Designing a minibinder for carp Mediator subunit 21

The target is Mediator of RNA polymerase II transcription subunit 21 from Cyprinus carpio.

Target sequence: MFSCVPLEYAQLFAALIARTAKDVDVLIDSLPSEESTAALQAASLRQLEEENQEAAARLEEVVYRGDMLLEKIQSALADIAQSQLRTRSGAPSQPLNKCFGWF

Starting binder: MSIKKEIRKLKRKKAKLIVMADFLEKGNEIVRDVAENSDDPEEIEAVVAAYKEAAEGFAELLEELEEKDEEEEEEEEEEE

Computed backbone of the complex, before any changes:
């Protein structure tokens, strides 16, 4: 959607989605379960529950790191925008209603 | 039997969690690199906006796949 986003970055992240979505198929295709006894099935279930908790914890950490990064960047961008509004007729390529209102 | 379906469901959920984390890790790196190396605030704003849109879209896609997987598992249980 928004016209303020350059097409190059939208295409970059769309390609990243496509590559990482392909990894889901690879991981799922590698997961046949051949457990034949109730004891082995129960052990596999417990192990998978632990592995899922670990994967969820990693995801939470990556999200936290990303949120901190974006907060830092957004604060820096706000400072730059404030300075540009004060100094002069600076960047005529920066229409207010195109990008400024969609942060 | 129900345990085998639970095992398959957890394997699928695990794969989706791993893939989402991999996407975000790579996307964080891209955004950080652009922010550190660019002198153009419009370029930094563009990569941040594109990243946020992509992350939201991918999370929604993975959530939809999980809902579909749950529906398929419920249908298989009803047949048994």
């Amino acid at each position: 959607m928004f016209s303020c986003v350059p097409l190059e970055y939208a295409q970059l992240f769309a390609a990243l989605i496509a590559r990482t979505a392909k990894d889901v198929d690879v991981l799922i295709d590698s997961l046949p379960s051949e457990e034949s006894t109730a004891a082995l099935q129960a052990a596999s279930l417990r192990q998978l529950e632990e592995e899922n908790q670990e994967a969820a914890a990693r995801l939470e950490e990556v999200v936290y790191r990303g949120d901190m990064l974006l907060e830092k960047i957004q604060s820096a961008l706000a400072d730059i925008a404030q300075s540009q509004l004060r100094t002069r007729s600076g960047a005529p390529s920066q229409p207010l209603n195109k990008c400024f209102g969609w942060f | 039997m129900s345990i085998k379906k639970e095992i398959r469901k957890l394997k699928r959920k695990k794969a989706k969690l791993i893939v989402m984390a991999d996407f975000l890790e790579k996307g964080n790196e891209i955004v950080r690199d652009v922010a550190e190396n660019s002198d153009d605030p419009e370029e930094i704003e563009a990569v941040v906006a594109a990243y946020k849109e992509a992350a939201e879209g991918f999370a929604e896609l993975l959530e939809e796949l999980e809902e579909k997987d749950e529906e398929e598992e419920e249908e298989e249980e009803e047949e048994e």

Every structure and effect described here is computed, and none has been confirmed by experiment.

Round 1. Binder Ala35 rests against target Ile73, while binder Ala49 only grazes target Val5. What does A35V/A49F do?

Prediction: Affinity is expected to stay about the same, so the starting design remains the parent, the design on which substitutions are made. Val35 still meets Ile73, and Phe49 finds no lasting partner. The added bulk seems to bury little new surface.

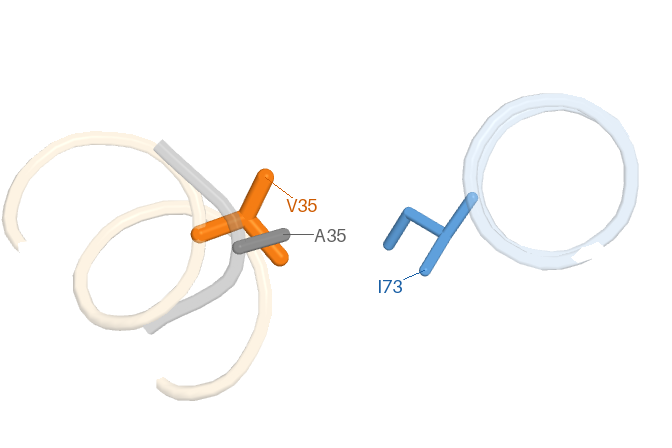
A35V beside target Ile73, with the old side chain gray, the new one orange and target residues blue. These views use one predicted model apiece and draw its polar contacts as dashes; the text follows the consensus of the predictions, so the two can differ.

Round 2. Binder Asp22 forms a salt bridge with target Arg58, and binder Ala54 touches target Phe13. How does D22N/A54G compare?

Prediction: It matches the parent in silico and is not kept. Asn22 hydrogen-bonds to Arg58, while Gly54 loses Phe13. A neutral partner may suffice for Arg58, which also pairs with binder Glu25.

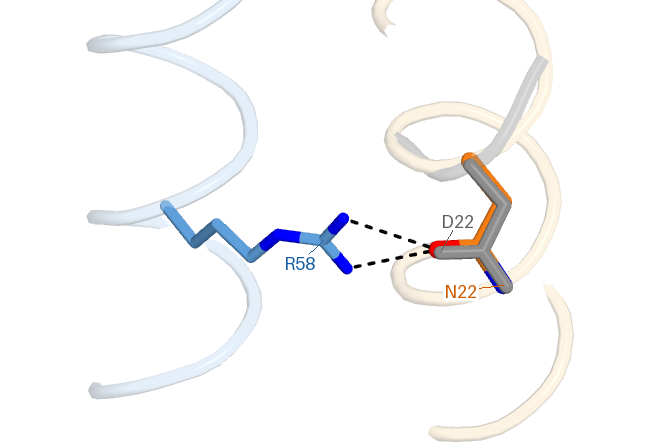
D22N with target Arg58.

Round 3. In the binder's first helix, Ile3 contacts target Gln41, and Leu17 lies against target Ala55 and Ala56. What follows from I3V/L17P?

Prediction: The pair is expected to reduce affinity and is dropped. Val3 adds target Leu45, and Pro17 sits against Ala55 and target Leu59. Since contacts persist, a likelier cause is helix strain from proline, which cannot donate a backbone hydrogen bond.

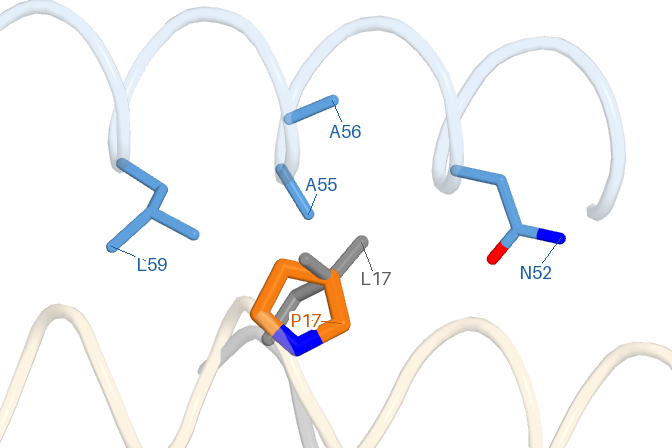
L17P near target Asn52, Ala55, Ala56 and Leu59.

Round 4. Binder Lys4 touches target Gln41, and binder Arg32 leans on target Leu69. What happens with K4L/R32M?

Prediction: Expected affinity hardly moves, and the parent stays. Leu4 keeps Gln41 and adds target Glu34, while Met32 holds Leu69. The old residues probably contributed through their hydrocarbon stems more than their charges.

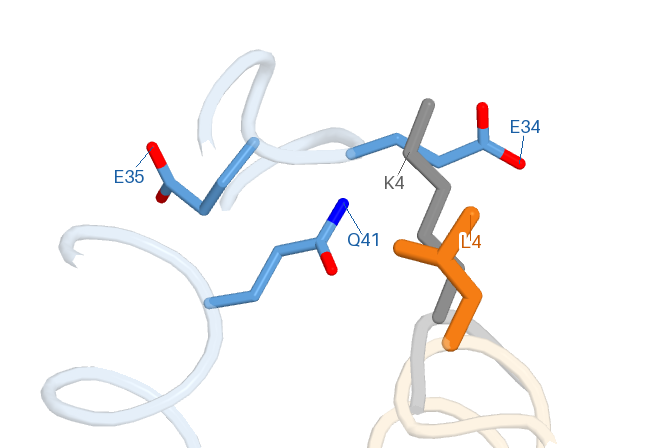
K4L near target Glu34, Glu35 and Gln41.

Round 5. Binder Val34 meets target Tyr9, and binder Ala46 meets target Pro6. How does V34E/A46M fare?

Prediction: The variant is level with the parent in silico and is set aside. Met46 stays on Pro6. Glu34 hydrogen-bonds to Tyr9, but binder Glu43 loses its own bond to that residue, so the gain may be only an exchange.

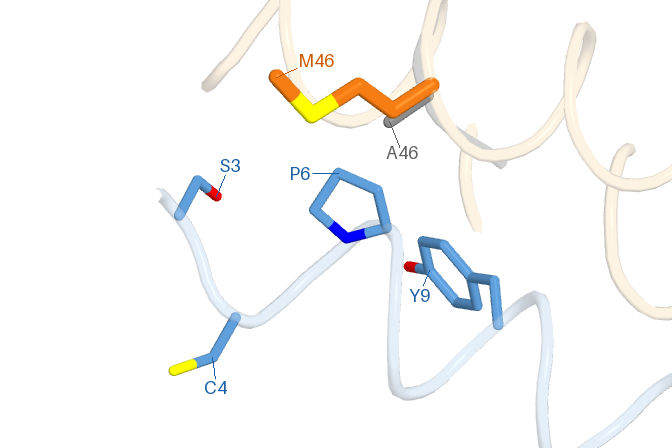
A46M near target Ser3, Cys4, Pro6 and Tyr9.

Round 6. Binder Ala15 touches target Leu27, and binder Lys52 lies along target Leu70. What is the effect of A15I/K52I?

Prediction: This design outperforms the parent in silico and replaces it. Ile15 reaches across target Val24, Leu27, Ile28 and Leu31, while Ile52 keeps Leu70 and adds target Pro92 and Pro95. Fuller coverage of hydrophobic surface is the likely reason, though the substitutions share the credit.

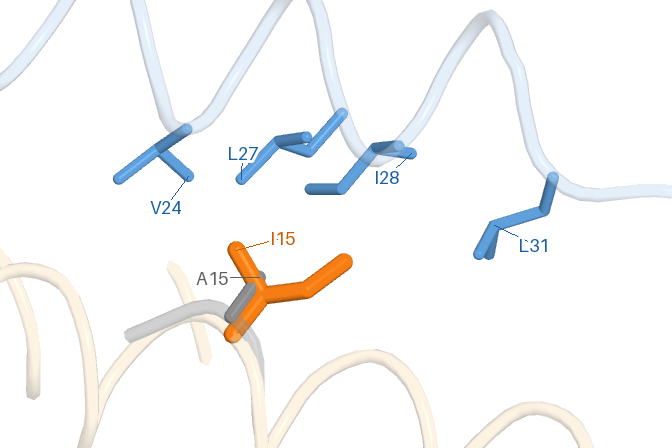
A15I among target Val24, Leu27, Ile28 and Leu31.

Round 7. Binder Ile7 nestles against target Gln41, Leu45 and Leu48, and binder Val19 against target Thr20 and Val24. What does I7W/V19S bring?

Prediction: It underperforms in silico and is discarded. Trp7 trades Gln41 for target Pro32 and a hydrogen bond to target Ser44, while Ser19 hardly reaches valine's partners. The large ring may fit awkwardly, or serine may be too polar for this spot.

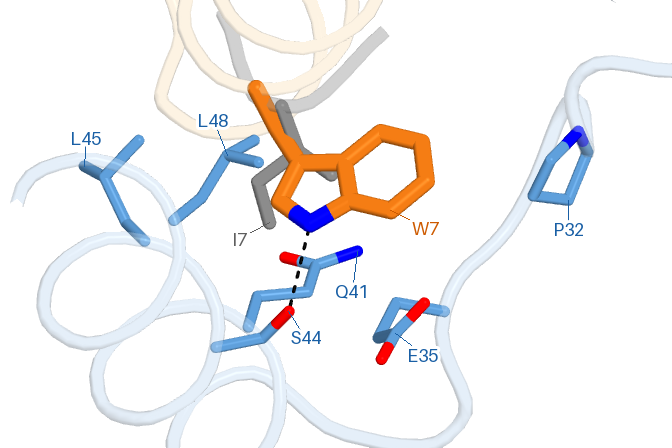
I7W near target Pro32, Glu35, Gln41, Ser44, Leu45 and Leu48.

Round 8. Binder Lys11 runs along target Leu31 and Leu48, and binder Lys14 forms a salt bridge with target Glu51. What comes of K11I/K14R?

Prediction: The pair is expected to reduce affinity sharply, so the parent stands. Ile11 retains both leucines and Arg14 retains the salt bridge, leaving the drop largely unexplained by contacts. Removing a positive charge near the target's acidic loop, around Glu35, might contribute.

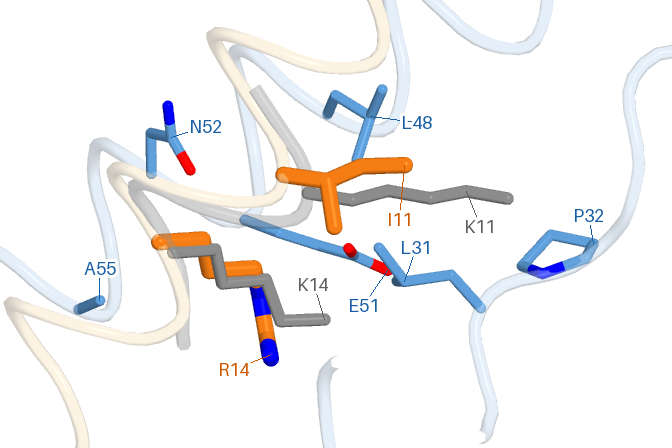
K11I/K14R with target Leu31, Pro32, Leu48, Glu51, Asn52 and Ala55.

Round 9. In the binder's second helix, Ala50 touches target Tyr9 and Phe13, and Phe58 covers target Ile17, Thr20 and Ala21. How does A50G/F58L perform?

Prediction: It underperforms in silico and is not carried forward. Gly50 only brushes Phe13, and Leu58 only brushes Thr20. The smaller residues probably leave hydrophobic surface uncovered, and glycine may also loosen the helix.

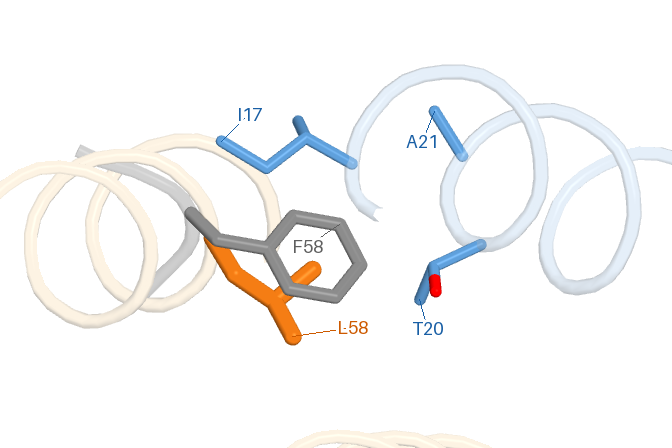
F58L opposite target Ile17, Thr20 and Ala21.

Round 10. Binder Glu43 hydrogen-bonds to target Tyr9, and binder Ile44 contacts target Leu77. What does E43I/I44Q do?

Prediction: These substitutions are expected to reduce affinity and are dropped. Ile43 touches Tyr9 without the hydrogen bond, and Gln44 scarcely reaches Leu77. Putting a polar amide opposite leucine is a plausible cost, although the effects cannot be separated.

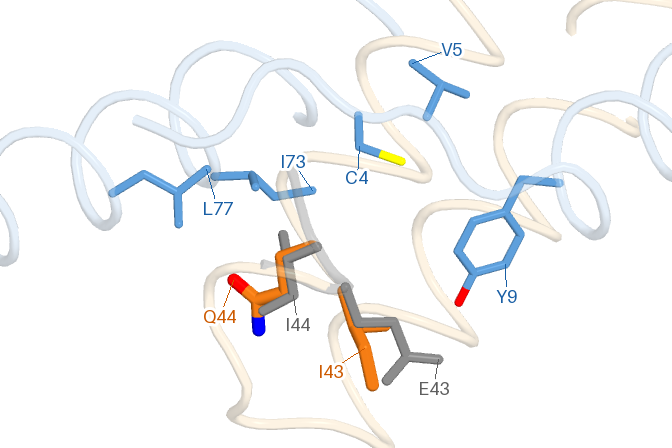
E43I/I44Q near target Cys4, Val5, Tyr9, Ile73 and Leu77.

Round 11. Binder Lys11 contacts target Leu31 and Leu48, and binder Val19 contacts target Thr20 and Val24. What happens with K11R/V19A?

Prediction: The pair is expected to enhance affinity, giving a new parent. Arg11 keeps both leucines and adds a salt bridge to target Glu35, which may explain the gain. Ala19 largely withdraws from the target, suggesting that lost contact at this position was not the main problem in round 7.

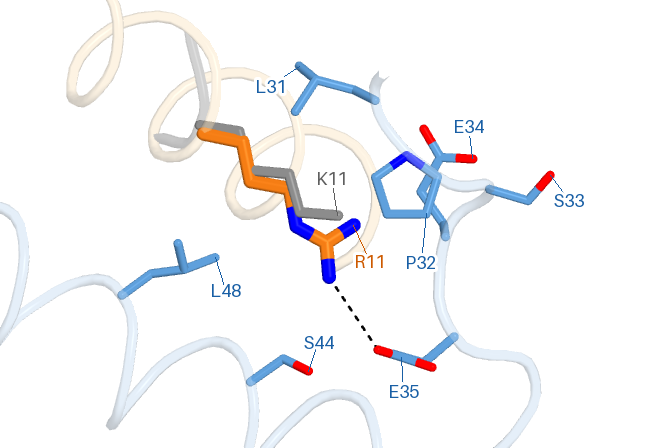
K11R beside target Leu31, Pro32, Ser33, Glu34, Glu35, Ser44 and Leu48.

Round 12. Binder Leu10 touches target Leu48 and shares a backbone hydrogen bond with target Asn52. Binder Lys13 skims Asn52 and target Phe103. How does L10I/K13L compare?

Prediction: It underperforms by a wide margin in silico and is discarded. Ile10 preserves leucine's contacts, and Leu13 still skims Asn52. Elsewhere, binder Lys14 loses its backbone hydrogen bond with Asn52, and binder Arg8 its salt bridge to target Glu34. Isoleucine's branching near the backbone may shift how the helix sits.

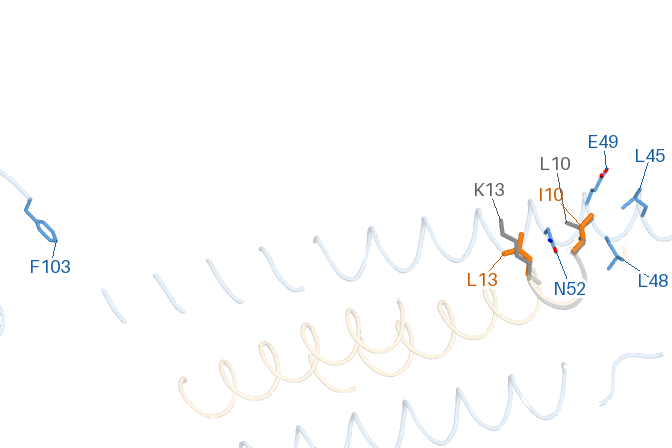
L10I/K13L near target Leu45, Leu48, Glu49, Asn52 and Phe103.

Round 13. Binder Lys26 lies against target Leu16, and binder Ala46 against target Pro6. What follows from K26G/A46E?

Prediction: The changes are expected to reduce affinity, and the parent is retained. Glu46 still meets Pro6, but Gly26 nearly loses Leu16, and binder Ile15 slips off target Leu27 and Leu31. A flexible glycine in mid-helix could account for that more distant disturbance.

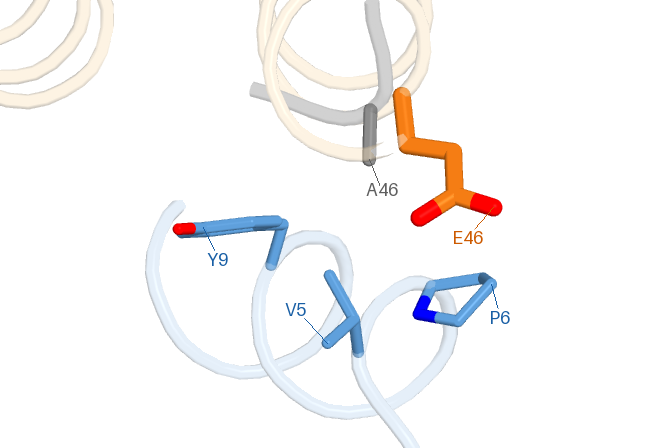
A46E near target Val5, Pro6 and Tyr9.

Round 14. Binder Leu61 grazes target Ile17, and binder Leu62 touches target Trp102. What is the effect of L61F/L62Y?

Prediction: The variant underperforms in silico and is left behind. Phe61 reaches target Ala21 while binder Phe58 loses it, and Tyr62 makes no stable contact with the target. The added rings may crowd a patch that Phe58 already serves.

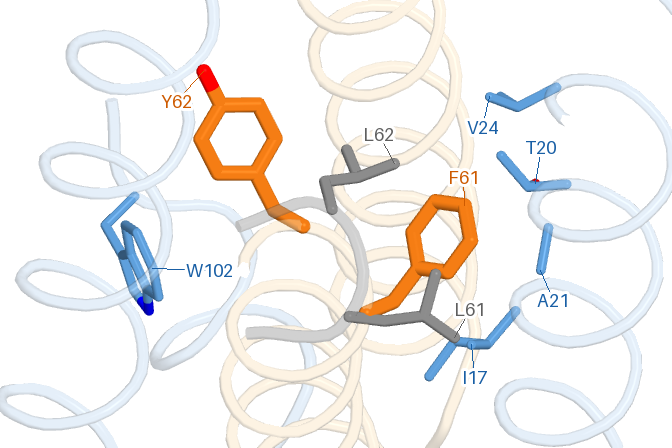
L61F/L62Y with target Ile17, Thr20, Ala21, Val24 and Trp102.

Round 15. Binder Leu65 just brushes target Val24, and binder Asp69 has no regular partner on the target. What does L65M/D69K bring?

Prediction: It outperforms the parent in silico and takes its place. Met65 settles against Val24, while Lys69 lies along target Ile28 and forms a salt bridge with target Asp29. Flexible hydrophobic reach and a complementary charge probably extend the interface, though neither is tested alone.

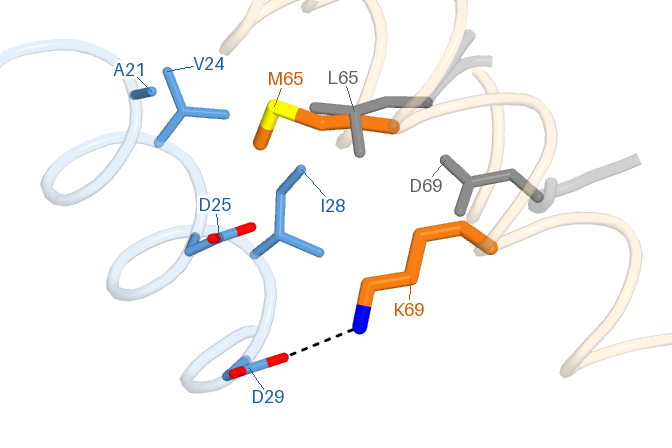
L65M/D69K facing target Ala21, Val24, Asp25, Ile28 and Asp29.

Round 16. Binder Leu17 contacts target Ala55 and Ala56, and binder Ala50 contacts target Tyr9 and Phe13. How does L17Q/A50E fare?

Prediction: Little change in affinity is expected, and the parent stays. Gln17 meets target Ala56, Leu59 and Phe103, while Glu50 adds target Pro6 and Ala10. Both sites seem to accept polar side chains, suggesting that the earlier proline and glycine were costly for other reasons, if they were to blame.

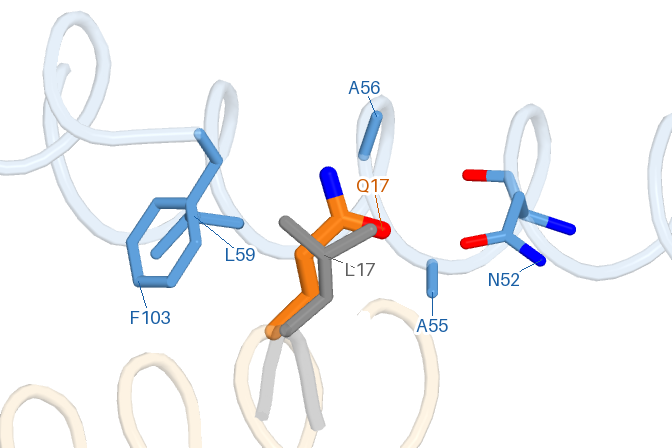
L17Q near target Asn52, Ala55, Ala56, Leu59 and Phe103.

Round 17. Binder Arg32 rests on target Leu69, and binder Leu62 now touches target Val24. What comes of R32K/L62E?

Prediction: The two designs perform alike in silico, so the pair is not adopted. Lys32 keeps Leu69, as methionine did, consistent with any long stem serving here. Glu62 mostly loses Val24, a contact that appears dispensable.

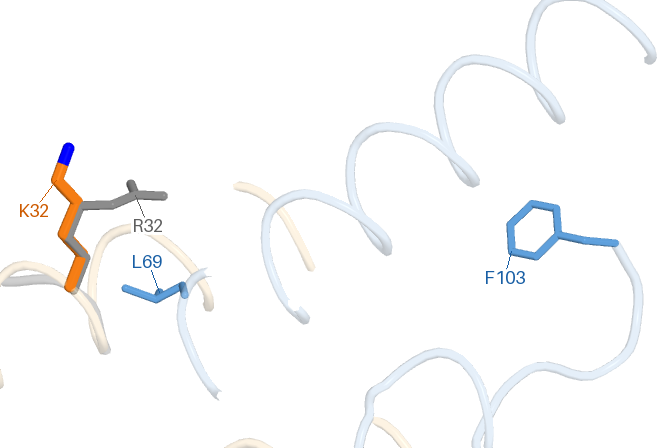
R32K near target Leu69 and Phe103.

Round 18. Binder Glu43 touches target Val5 and hydrogen-bonds to target Tyr9, while binder Ala50 meets Tyr9 and target Phe13. What does E43K/A50V do?

Prediction: Expected affinity is essentially unchanged, and the parent is kept. Lys43 touches Tyr9 without the hydrogen bond, and Val50 lies against Phe13 and target Ala10. That bond thus seems optional, which points toward I44Q as the liability in round 10.

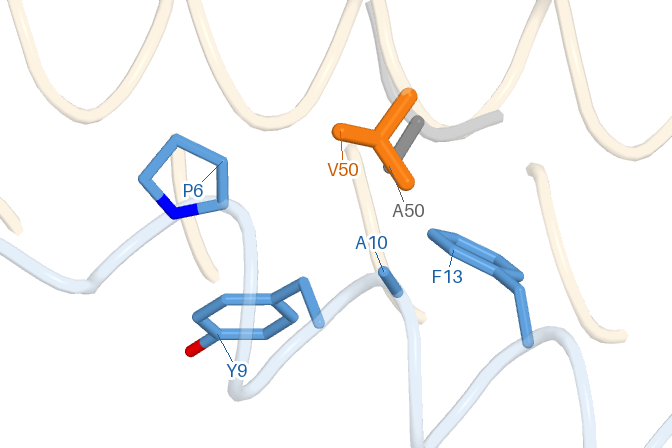
A50V among target Pro6, Tyr9, Ala10 and Phe13.

The best design is the one from round 15. It carries K11R/A15I/V19A/K52I/L65M/D69K and far outperforms the starting binder in silico, with a confidently predicted interface.

Final binder: MSIKKEIRKLRRKKIKLIAMADFLEKGNEIVRDVAENSDDPEEIEAVVAAYIEAAEGFAELLEEMEEKKEEEEEEEEEEE

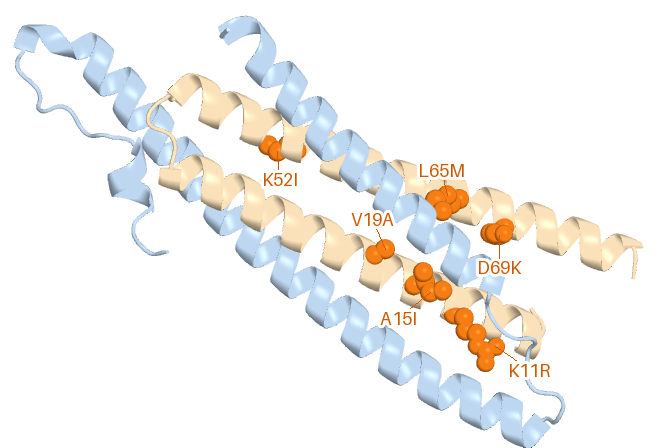
The final complex, with the target pale blue, the binder pale orange and side chains that differ from the start shown as orange spheres.

The predictions favor a binder that covers the target's hydrophobic helix faces with well-fitted side chains. Binder Ile15 and Met65 serve the patch from target Val24 to Leu31, Phe58 covers target Ile17, Thr20 and Ala21, and Ile52 meets target Leu70. Binder Ile7 and Leu10 suit target Leu48, and position 44 appears to prefer a hydrophobic residue. Long, positively charged side chains are favored beside the target's acids, with binder Arg11 at Glu35, Lys14 at Glu51 and Lys69 at Asp29. Binder positions 4, 22, 32 and 43 appear more forgiving.

Because substitutions came in pairs, the warnings are inferences too. The predictions argue against proline at binder position 17, glycine at 26 or 50, a smaller residue at 58, and larger aromatic rings at 7, 61 or 62. Above all, they disfavor K11I/K14R and L10I/K13L, which alter the stretch of the binder's first helix that faces target Leu48, Glu51 and Asn52.